A binder for this site on a putative TetR family transcriptional regulator from Nitratireductor faced a problem of mixed chemistry. The target's helices presented nonpolar side chains among many glutamates, with lysine and arginine nearby. Covering nonpolar surface is generally favorable, but stripping water from a charge is costly unless a polar partner replaces it.

Target sequence: MRTRDETLHKRRKSEILSAAAKCFAAKGVHQTSMQEICNTAAISAGALYRYFESKEAIIVALADEERAENAELIAHLATADDIVDGMCEAVPEIIAVLGNEQYGRLAIEIGAEATRNPAIAEVFGRNESELRGALVEAWSGDRNVAPSIRRSISKPQCS

Starting nanobody (VHH) sequence: QVQLVETGGGSVQAGDSLTLSCAASERILGVRIIGWYRQVPGKEREPVAALDVRTDITNYADSVEGRFTISRDNAKNTMYLRMSSLKPEDTAVYYCAAFQGVLGIEIYDYWGQGTQVTVSS

Co-folded model of the target and the binder:
């Protein structure tokens, strides 16, 4: 019982986040109501409010998801023998994300809300700063590699 | 291109166990859900098991719950379906899948070509 209840709880949070992301991409954060999110997630308002008290709380949870996704990229690069090879392995998937129309619409709508809400701007700005800093450190790091590989790092290329 | 390749299928007797493996040709960043599906000829493909790789939440079809276990080995870019107490109605082509998603947005789904499992009575 307890294990099934915990699984249902985590599944519900993920379903709510997905539904909210769809709504925000379609009509923007400001124009989306909590009731519309409930309808899209197929849950009651009471159930939604047990997980998230507001749209802002939902957006903060989306920022937490982004932070975790960024950490996956950073870990991938940290475990690569060669930073260029690590980036080349990641590039096709990064391009798929950046080219996705729904993701692009979501990013635009969150960005628009951030101009009105400093708390939202702060959590997403922190994610961007952390990712940028980690990428700069990974790229600038002095790795013990063969001389030919060091020349490749100065002009990164993907096969 | 990332490719998923299933192995471990075959013919077994009712009550036997079998483990399916699905290897990815390279790591897929941003995969959130991995899963196994099956298809009986003349029927639609149906979900069997799924795993959310960040939360470790698993989901199973009612017909396999308690008998099947989905798992993964990140170091090998491989997911598994351990099938125990197999029944003739488990006979199907089994497909592995990996679902890339970002911020709740589905990006790509990757599918294997399938492996046959046949369970004799």
């Amino acid at each position: 019982m307890r294990t099934r209840d915990e699984t249902l709880h985590k599944r519900r949070k993920s379903e709510i986040l997905s539904a909210a992301a769809k709504c925000f991409a379609a009509k923007g954060v400001h124009q989306t109501s909590m009731q519309e999110i409930c309808n899209t997630a197929a849950i009651s308002a009471g159930a939604l409010y047990r997980y998230f008290e507001s749209k802002e709380a939902i957006i903060v949870a989306l920022a937490d998801e982004e932070r975790a996704e960024n950490a996956e990229l950073i870990a991938h690069l940290a475990t690569a023998d060669d930073i260029v090879d690590g980036m080349c392995e990641a590039v096709p998937e990064i391009i798929a994300v950046l080219g996705n129309e729904q993701y692009g619409r979501l990013a635009i709508e969150i960005g628009a809300e951030a101009t009105r809400n400093p708390a939202i701007a702060e959590v997403f700005g922190r994610n961007e700063s952390e990712l940028r800093g980690a990428l700069v450190e990974a790229w600038s790091g002095d790795r013990n590699v063969a001389p030919s590989i060091r020349r490749s790092i100065s002009k990164p290329q993907c096969s | 291109q990332v490719q998923l390749v299933e192995t471990g299928g075959g013919s077994v007797q009712a009550g036997d166990s079998l483990t399916l493996s699905c290897a990815a040709s390279e790591r897929i960043l941003g995969v959130r859900i991995i899963g196994w599906y099956r298809q009986v000829p003349g029927k639609e493909r149906e979900p069997v098991a799924a795993l959310d790789v960040r939360t470790d939440i698993t989901n199973y079809a009612d017909s396999v719950e308690g008998r099947f276990t989905i798992s993964r080995d990140n170091a090998k870019n491989t997911m598994y379906l351990r099938m125990s107490s197999l029944k003739p109605e488990d006979t199907a082509v089994y497909y592995c899948a990996a679902f890339q998603g970002v911020l709740g947005i589905e990006i790509y789904d990757y599918w294997g070509q399938g492996t046959q499992v046949t369970v004799s009575s």

All structures here were computed, so every effect on binding is a prediction and not a measurement. Residues are numbered sequentially along each chain, without an antibody numbering scheme. Each variant carried mutations in the nanobody and was compared with the parent sequence, the best design up to that point.

## Variant 1: Arg27→Lys/Arg32→Tyr

In CDR1, Arg27 only grazed the target's His76 and Glu93, while Arg32 formed a salt bridge with its Glu65. By the model, the variant was less likely to bind, and it was set aside. No reliable pose emerged. Losing the charge pair was a plausible cause, although the mutations were not tested separately.

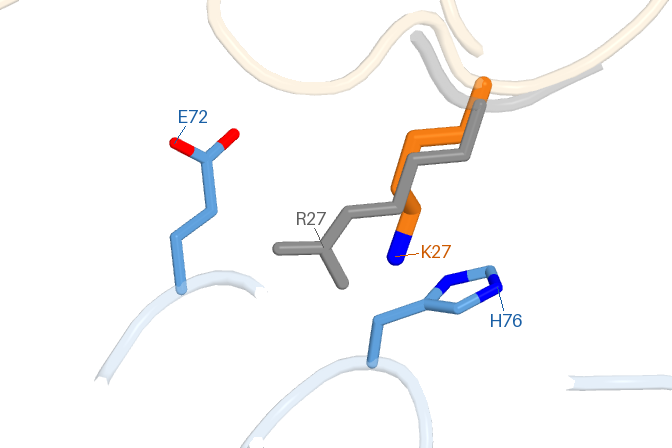
Arg27→Lys is shown with the old side chain in gray, the new one in orange, and target Glu72 and His76 in blue. Here and below, any dashes link polar atoms that lie close in one sampled model; the discussion ignores those that don't recur across predictions.

## Variant 2: Ile57→Pro/Tyr110→Gly

Ile57 in CDR2 rested against target Thr7 and Lys10, whereas Tyr110 in CDR3 had no lasting contact. The model judged this pair far less likely to bind, so the parent sequence stayed. The complex could not be placed with confidence. Proline restricts a backbone and glycine loosens it, so either might have disturbed a loop.

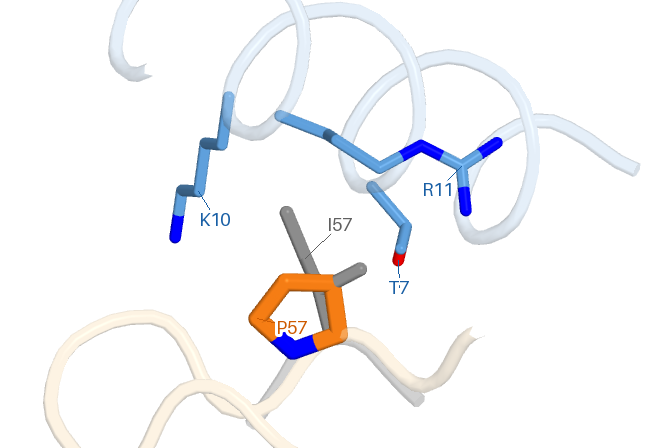
Ile57→Pro is shown with target Thr7, Lys10 and Arg11.

## Variant 3: Glu26→His/Val102→Thr

Glu26 in CDR1 brushed the target's Glu89, and Val102 in CDR3 lay against its Val97 and Tyr103. Predicted to be more likely to bind, this variant became the parent sequence.

His26 settled against target Glu89, while Thr102 kept valine's contacts and added a hydrogen bond to target Glu69. The binder's Gln100 also bonded to the backbone of target Glu93. Removing a negative charge beside a glutamate may have helped, but neither mutation could be credited alone.

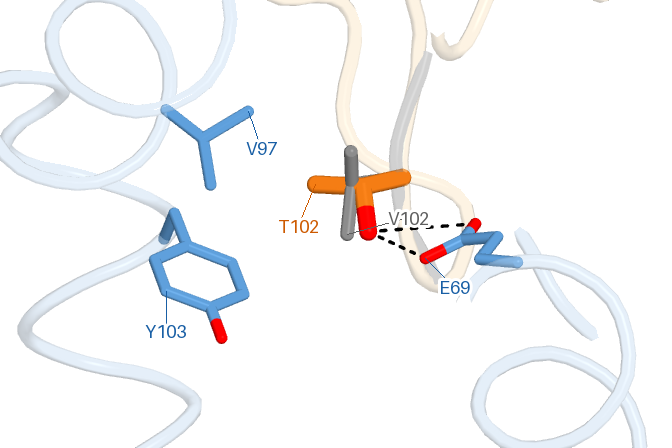
Val102→Thr is shown with target Glu69, Val97 and Tyr103.

## Variant 4: Gln100→Leu/Leu103→His

In CDR3, Gln100 held that bond to target Glu93. Leu103 nestled among target Leu62, Glu65, Glu66, Tyr103 and Leu106, its backbone bonded to Glu69. Binding became less likely in the model, and both mutations were dropped.

Leu100 touched target Glu93 without bonding. His103 hydrogen-bonded to target Glu65, but neighboring loop residues lost contacts with target Ser18, Ala21 and Val97. A polar ring may have fitted leucine's space poorly.

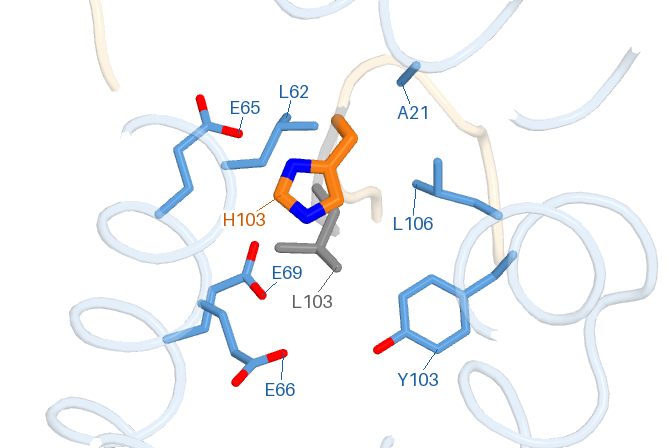
Leu103→His is shown with target residues including Leu62, Glu65 and Leu106.

## Variant 5: Leu103→Tyr/Gly104→Ser

The same leucine was mutated along with Gly104, whose backbone bonded to target Ser18. The result was less likely to bind, by the model, and was not kept.

The new tyrosine reached target Phe124 and hydrogen-bonded to Glu66, while the serine touched target Ser18 and bonded to Glu65. However, binder Gln100 lost its hydrogen bond, and binder Ile105 left target Tyr103. The added bulk possibly displaced the loop.

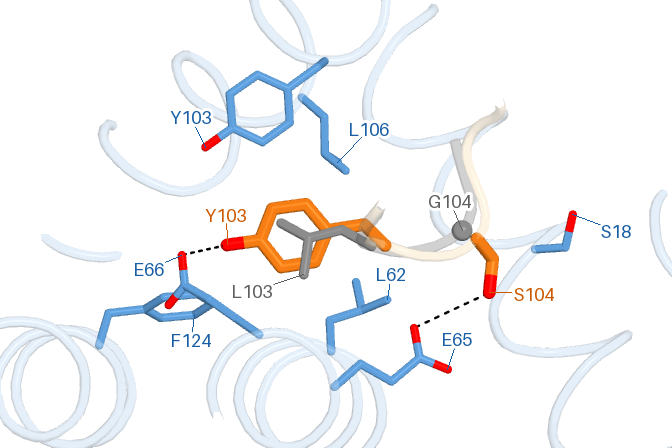
Leu103→Tyr/Gly104→Ser is shown with target residues including Ser18, Glu65, Glu66 and Phe124.

## Variant 6: Gly104→Gln/Ile105→Val

Next to Gly104 and its bond to target Ser18, the binder's Ile105 contacted target Ala21, Gln102, Tyr103 and Leu106. This variant was rated far less likely to bind and was discarded. Without a dependable pose the cause remained uncertain: glutamine may have crowded the turn, or valine may have underfilled isoleucine's place.

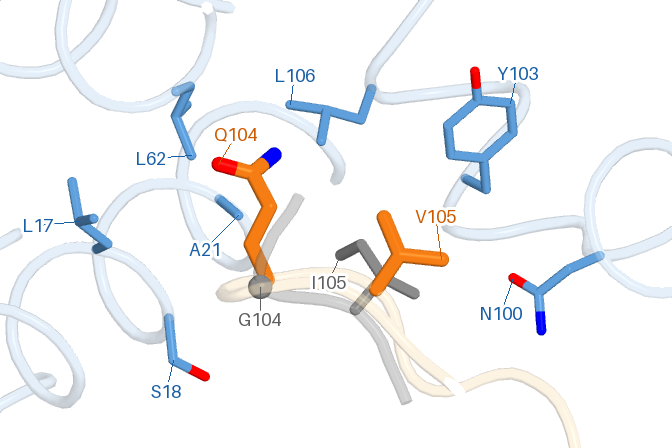
Gly104→Gln/Ile105→Val is laid onto the parent's pose, near target Ser18, Ala21, Tyr103 and Leu106.

## Variant 7: Ile105→Arg

Here Ile105 alone was replaced, within its largely nonpolar patch around target Ala21, Tyr103 and Leu106. That single mutation made binding far less likely in the model, and isoleucine stayed. No trustworthy pose was found. The patch probably could not accommodate a long, charged side chain in place of a compact hydrocarbon.

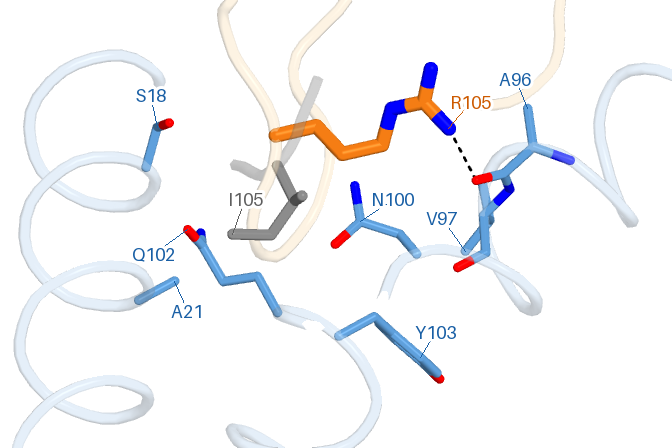
Ile105→Arg is shown with target residues including Ala21, Gln102 and Tyr103.

## Variant 8: Ile57→Tyr

Ile57 in CDR2 leaned on target Thr7 and Lys10. With tyrosine there, the nanobody was predicted to be about as likely to bind, and the parent sequence was retained. Tyr57 touched target Thr7 and hydrogen-bonded to Arg11, while binder Arg32 gained a bond to target Ser14. These bonds may merely have replaced bonds to water.

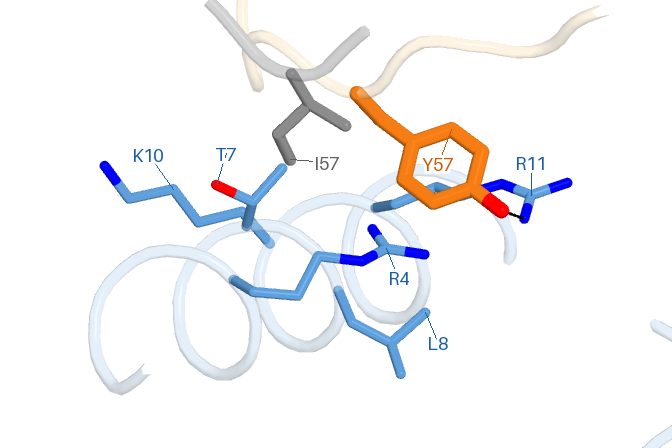
Ile57→Tyr is shown with target residues including Thr7, Lys10 and Arg11.

## Variant 9: Gly30→Phe

Gly30 in CDR1 offered only a backbone hydrogen bond to target Glu72. The model found the variant more likely to bind, and Phe30 was carried forward.

The ring lay against target Glu69, Glu93, Ile94 and Val97. Covering this partly nonpolar surface, which glycine had no side chain to reach, apparently outweighed the loss of that backbone bond and of the bond from binder Gln100.

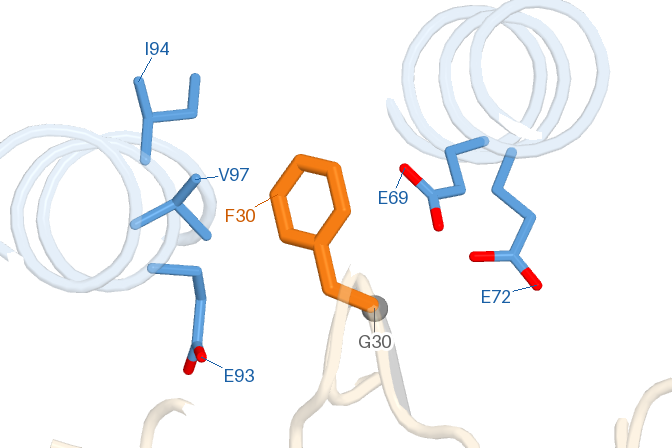
Gly30→Phe is shown with target Glu69, Glu72, Glu93, Ile94 and Val97.

## Variant 10: Phe30→Lys/Leu103→Ile

Phe30 covered the patch just described, and Leu103 still sat among target Leu62, Glu65, Glu66, Tyr103 and Leu106. Replacing both left the nanobody less likely to bind, by the model, so neither mutation was kept.

Lys30 formed a salt bridge with target Glu69 and touched Val97, but not Ile94. Ile103 shifted toward target Ser14, Leu17 and Ser18. The new charge pair seemingly could not repay the altered packing at one or both sites.

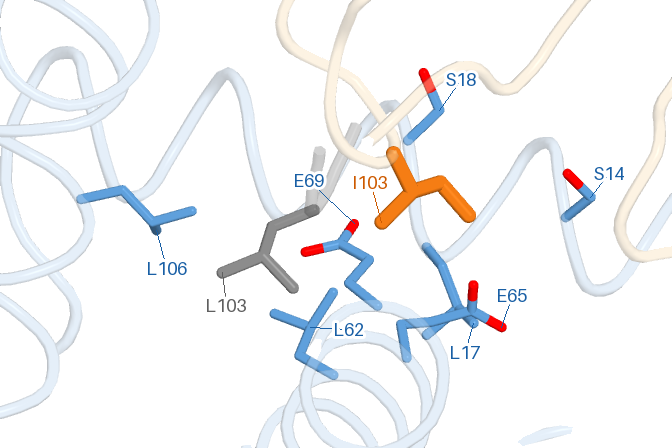
Leu103→Ile is shown with target residues including Ser14, Leu17, Ser18 and Glu65.

## Variant 11: Thr55→Tyr/Asp109→Ala

Thr55 in CDR2 touched target Lys10 and made a backbone bond to target Arg2, while Asp109 in CDR3 had no persistent partner. The variant was computed to be less likely to bind and was dropped.

Tyr55 contacted target Lys10 and Ser14, and Ala109 made no steady contact. Binder Phe30 exchanged its contact with target Ile94 for a backbone bond to Glu72. These contacts did not clearly explain the result.

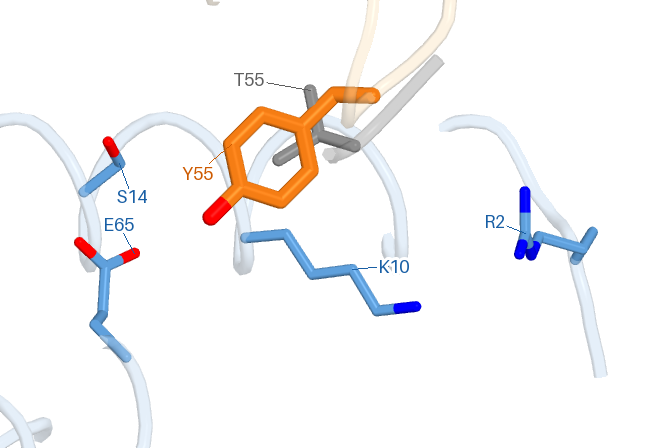
Thr55→Tyr is shown with target Arg2, Lys10, Ser14 and Glu65.

## Variant 12: Arg27→Thr/Leu103→Pro

Arg27 now rested on target His76, and Leu103 remained beside target Leu62 and Leu106. By the model, binding was far less likely, and the parent sequence stood. No convincing pose resulted. Proline may have distorted CDR3 while removing leucine's packing, though its effect was not isolated.

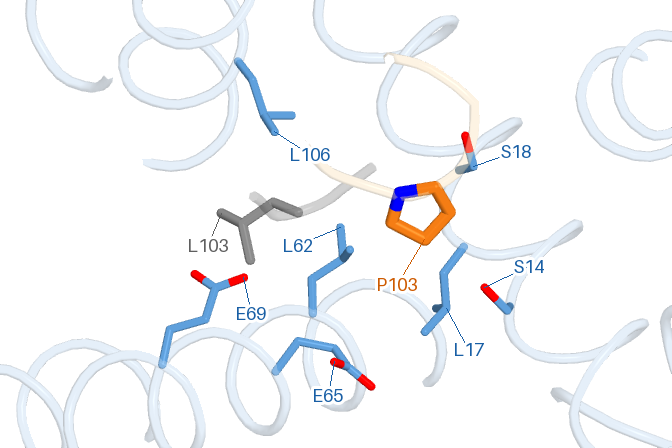
Leu103→Pro is laid onto the parent's pose, near target Leu62, Glu65, Glu69 and Leu106.

## Variant 13: His26→Lys/Arg27→Ile

These CDR1 residues lay against target Glu89 and His76, respectively. The predicted likelihood of binding was essentially unchanged, and the mutations were not adopted. Lys26 had no stable partner, Ile27 still touched target His76, and binder Leu29 lost contact with target Leu73. Neither original side chain therefore seemed indispensable.

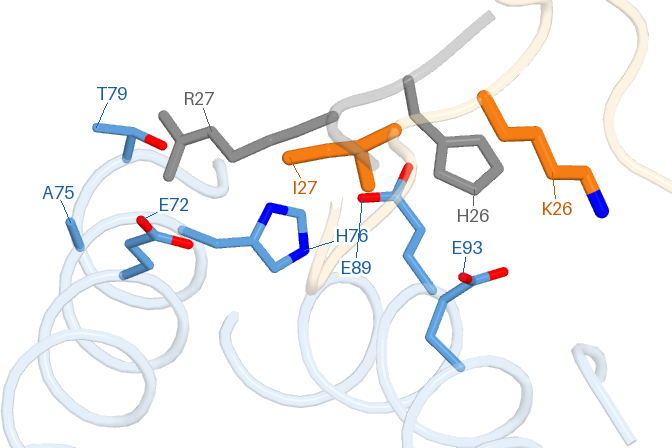
His26→Lys/Arg27→Ile is shown with target residues including His76, Glu89 and Glu93.

## Variant 14: Thr102→Val

Thr102 in CDR3 hydrogen-bonded to target Glu69 and touched its Val97 and Tyr103. Restoring valine made the nanobody more likely to bind, by the model, and gave a new parent sequence.

Val102 contacted the same residues without the hydrogen bond, while binder Phe30 traded target Ile94 for a backbone bond to Glu72. The hydroxyl had perhaps cost more to bury than its bond returned. This suggested that Glu26→His had driven the gain in variant 3, although the background had since changed.

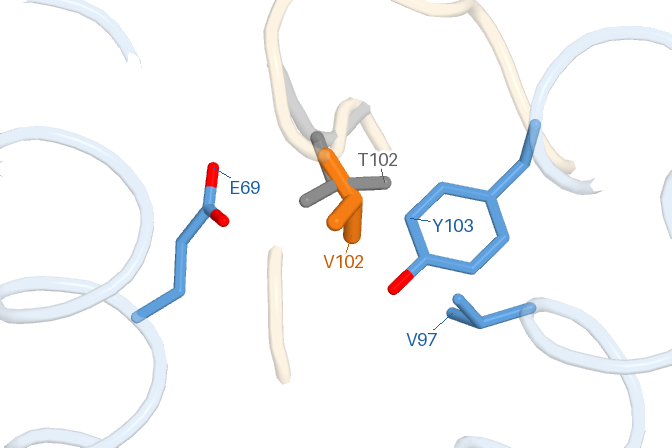
Thr102→Val is shown with target Glu69, Val97 and Tyr103.

## Variant 15: Leu29→Pro/Thr55→Leu

Leu29 in CDR1 contacted target Glu72, His76, Ala90 and Glu93, and Thr55 in CDR2 touched target Lys10. The model rated this pair more likely to bind, and both mutations were kept.

Pro29 lay against target Ala90, Glu93 and Ile94, while Leu55 stayed on target Lys10. Binder Val2 and His26 gained hydrogen bonds to target Glu93 and the Glu89 backbone, respectively, though binder Phe30 and Ile57 lost some contacts. Proline may have steadied CDR1 in a suitable shape, but leucine could also have contributed.

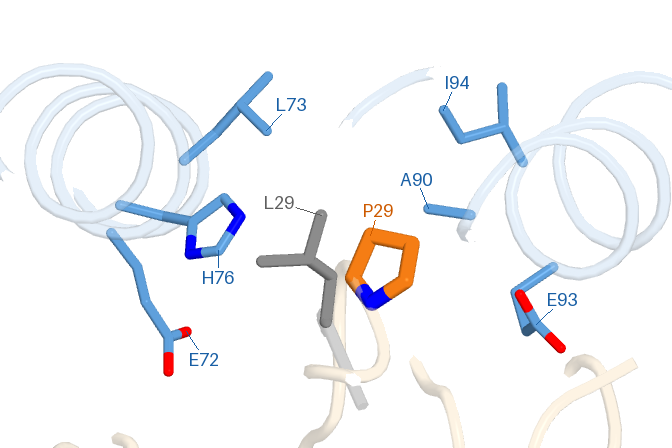
Leu29→Pro is shown with target residues including His76, Ala90, Glu93 and Ile94.

## What the predictions favored

Variant 15 was the best design overall, with a confidently modeled interface, and was predicted to be far more likely to bind than the start. It carried Glu26→His/Leu29→Pro/Gly30→Phe/Thr55→Leu.

Final sequence: QVQLVETGGGSVQAGDSLTLSCAASHRIPFVRIIGWYRQVPGKEREPVAALDVRLDITNYADSVEGRFTISRDNAKNTMYLRMSSLKPEDTAVYYCAAFQGVLGIEIYDYWGQGTQVTVSS

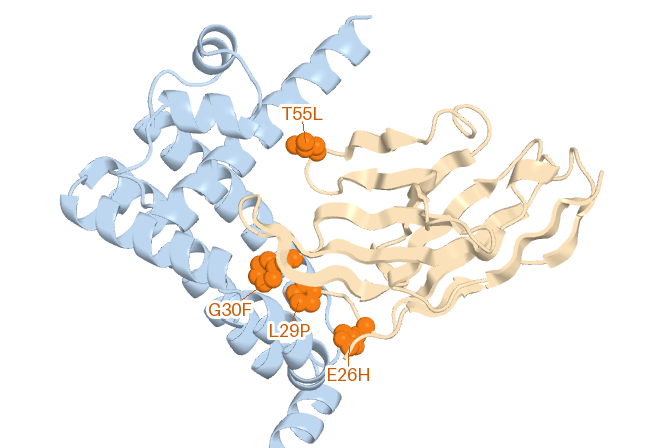
The final complex is shown with the target in pale blue, the binder in pale orange, and side chains that differ from the start as orange spheres.

The predictions favored a nonpolar center in the binder's CDR3: Val102 against target Val97 and Tyr103, Leu103 against target Leu62 and Leu106, and Ile105 against target Ala21 and Tyr103. Between them, the small Gly104 bonded through its backbone to target Ser18. In CDR1 they favored an aromatic residue at position 30, near target Val97, while Pro29 and a nonacidic residue at 26 were supported only by paired mutations.

Around this center, the modeled binder matched the target's charges, with Arg32 and Arg54 facing target Glu65 and Glu106 facing target Lys22. Binder positions 26, 27 and 57 tolerated some change. The predictions argued against charge at 105 and, less directly, against replacing Leu103, enlarging Gly104, removing Arg32, or combining proline at 57 with glycine at 110. Overall, they favored well-fitted nonpolar packing over extra hydrogen bonds or salt bridges gained at its expense.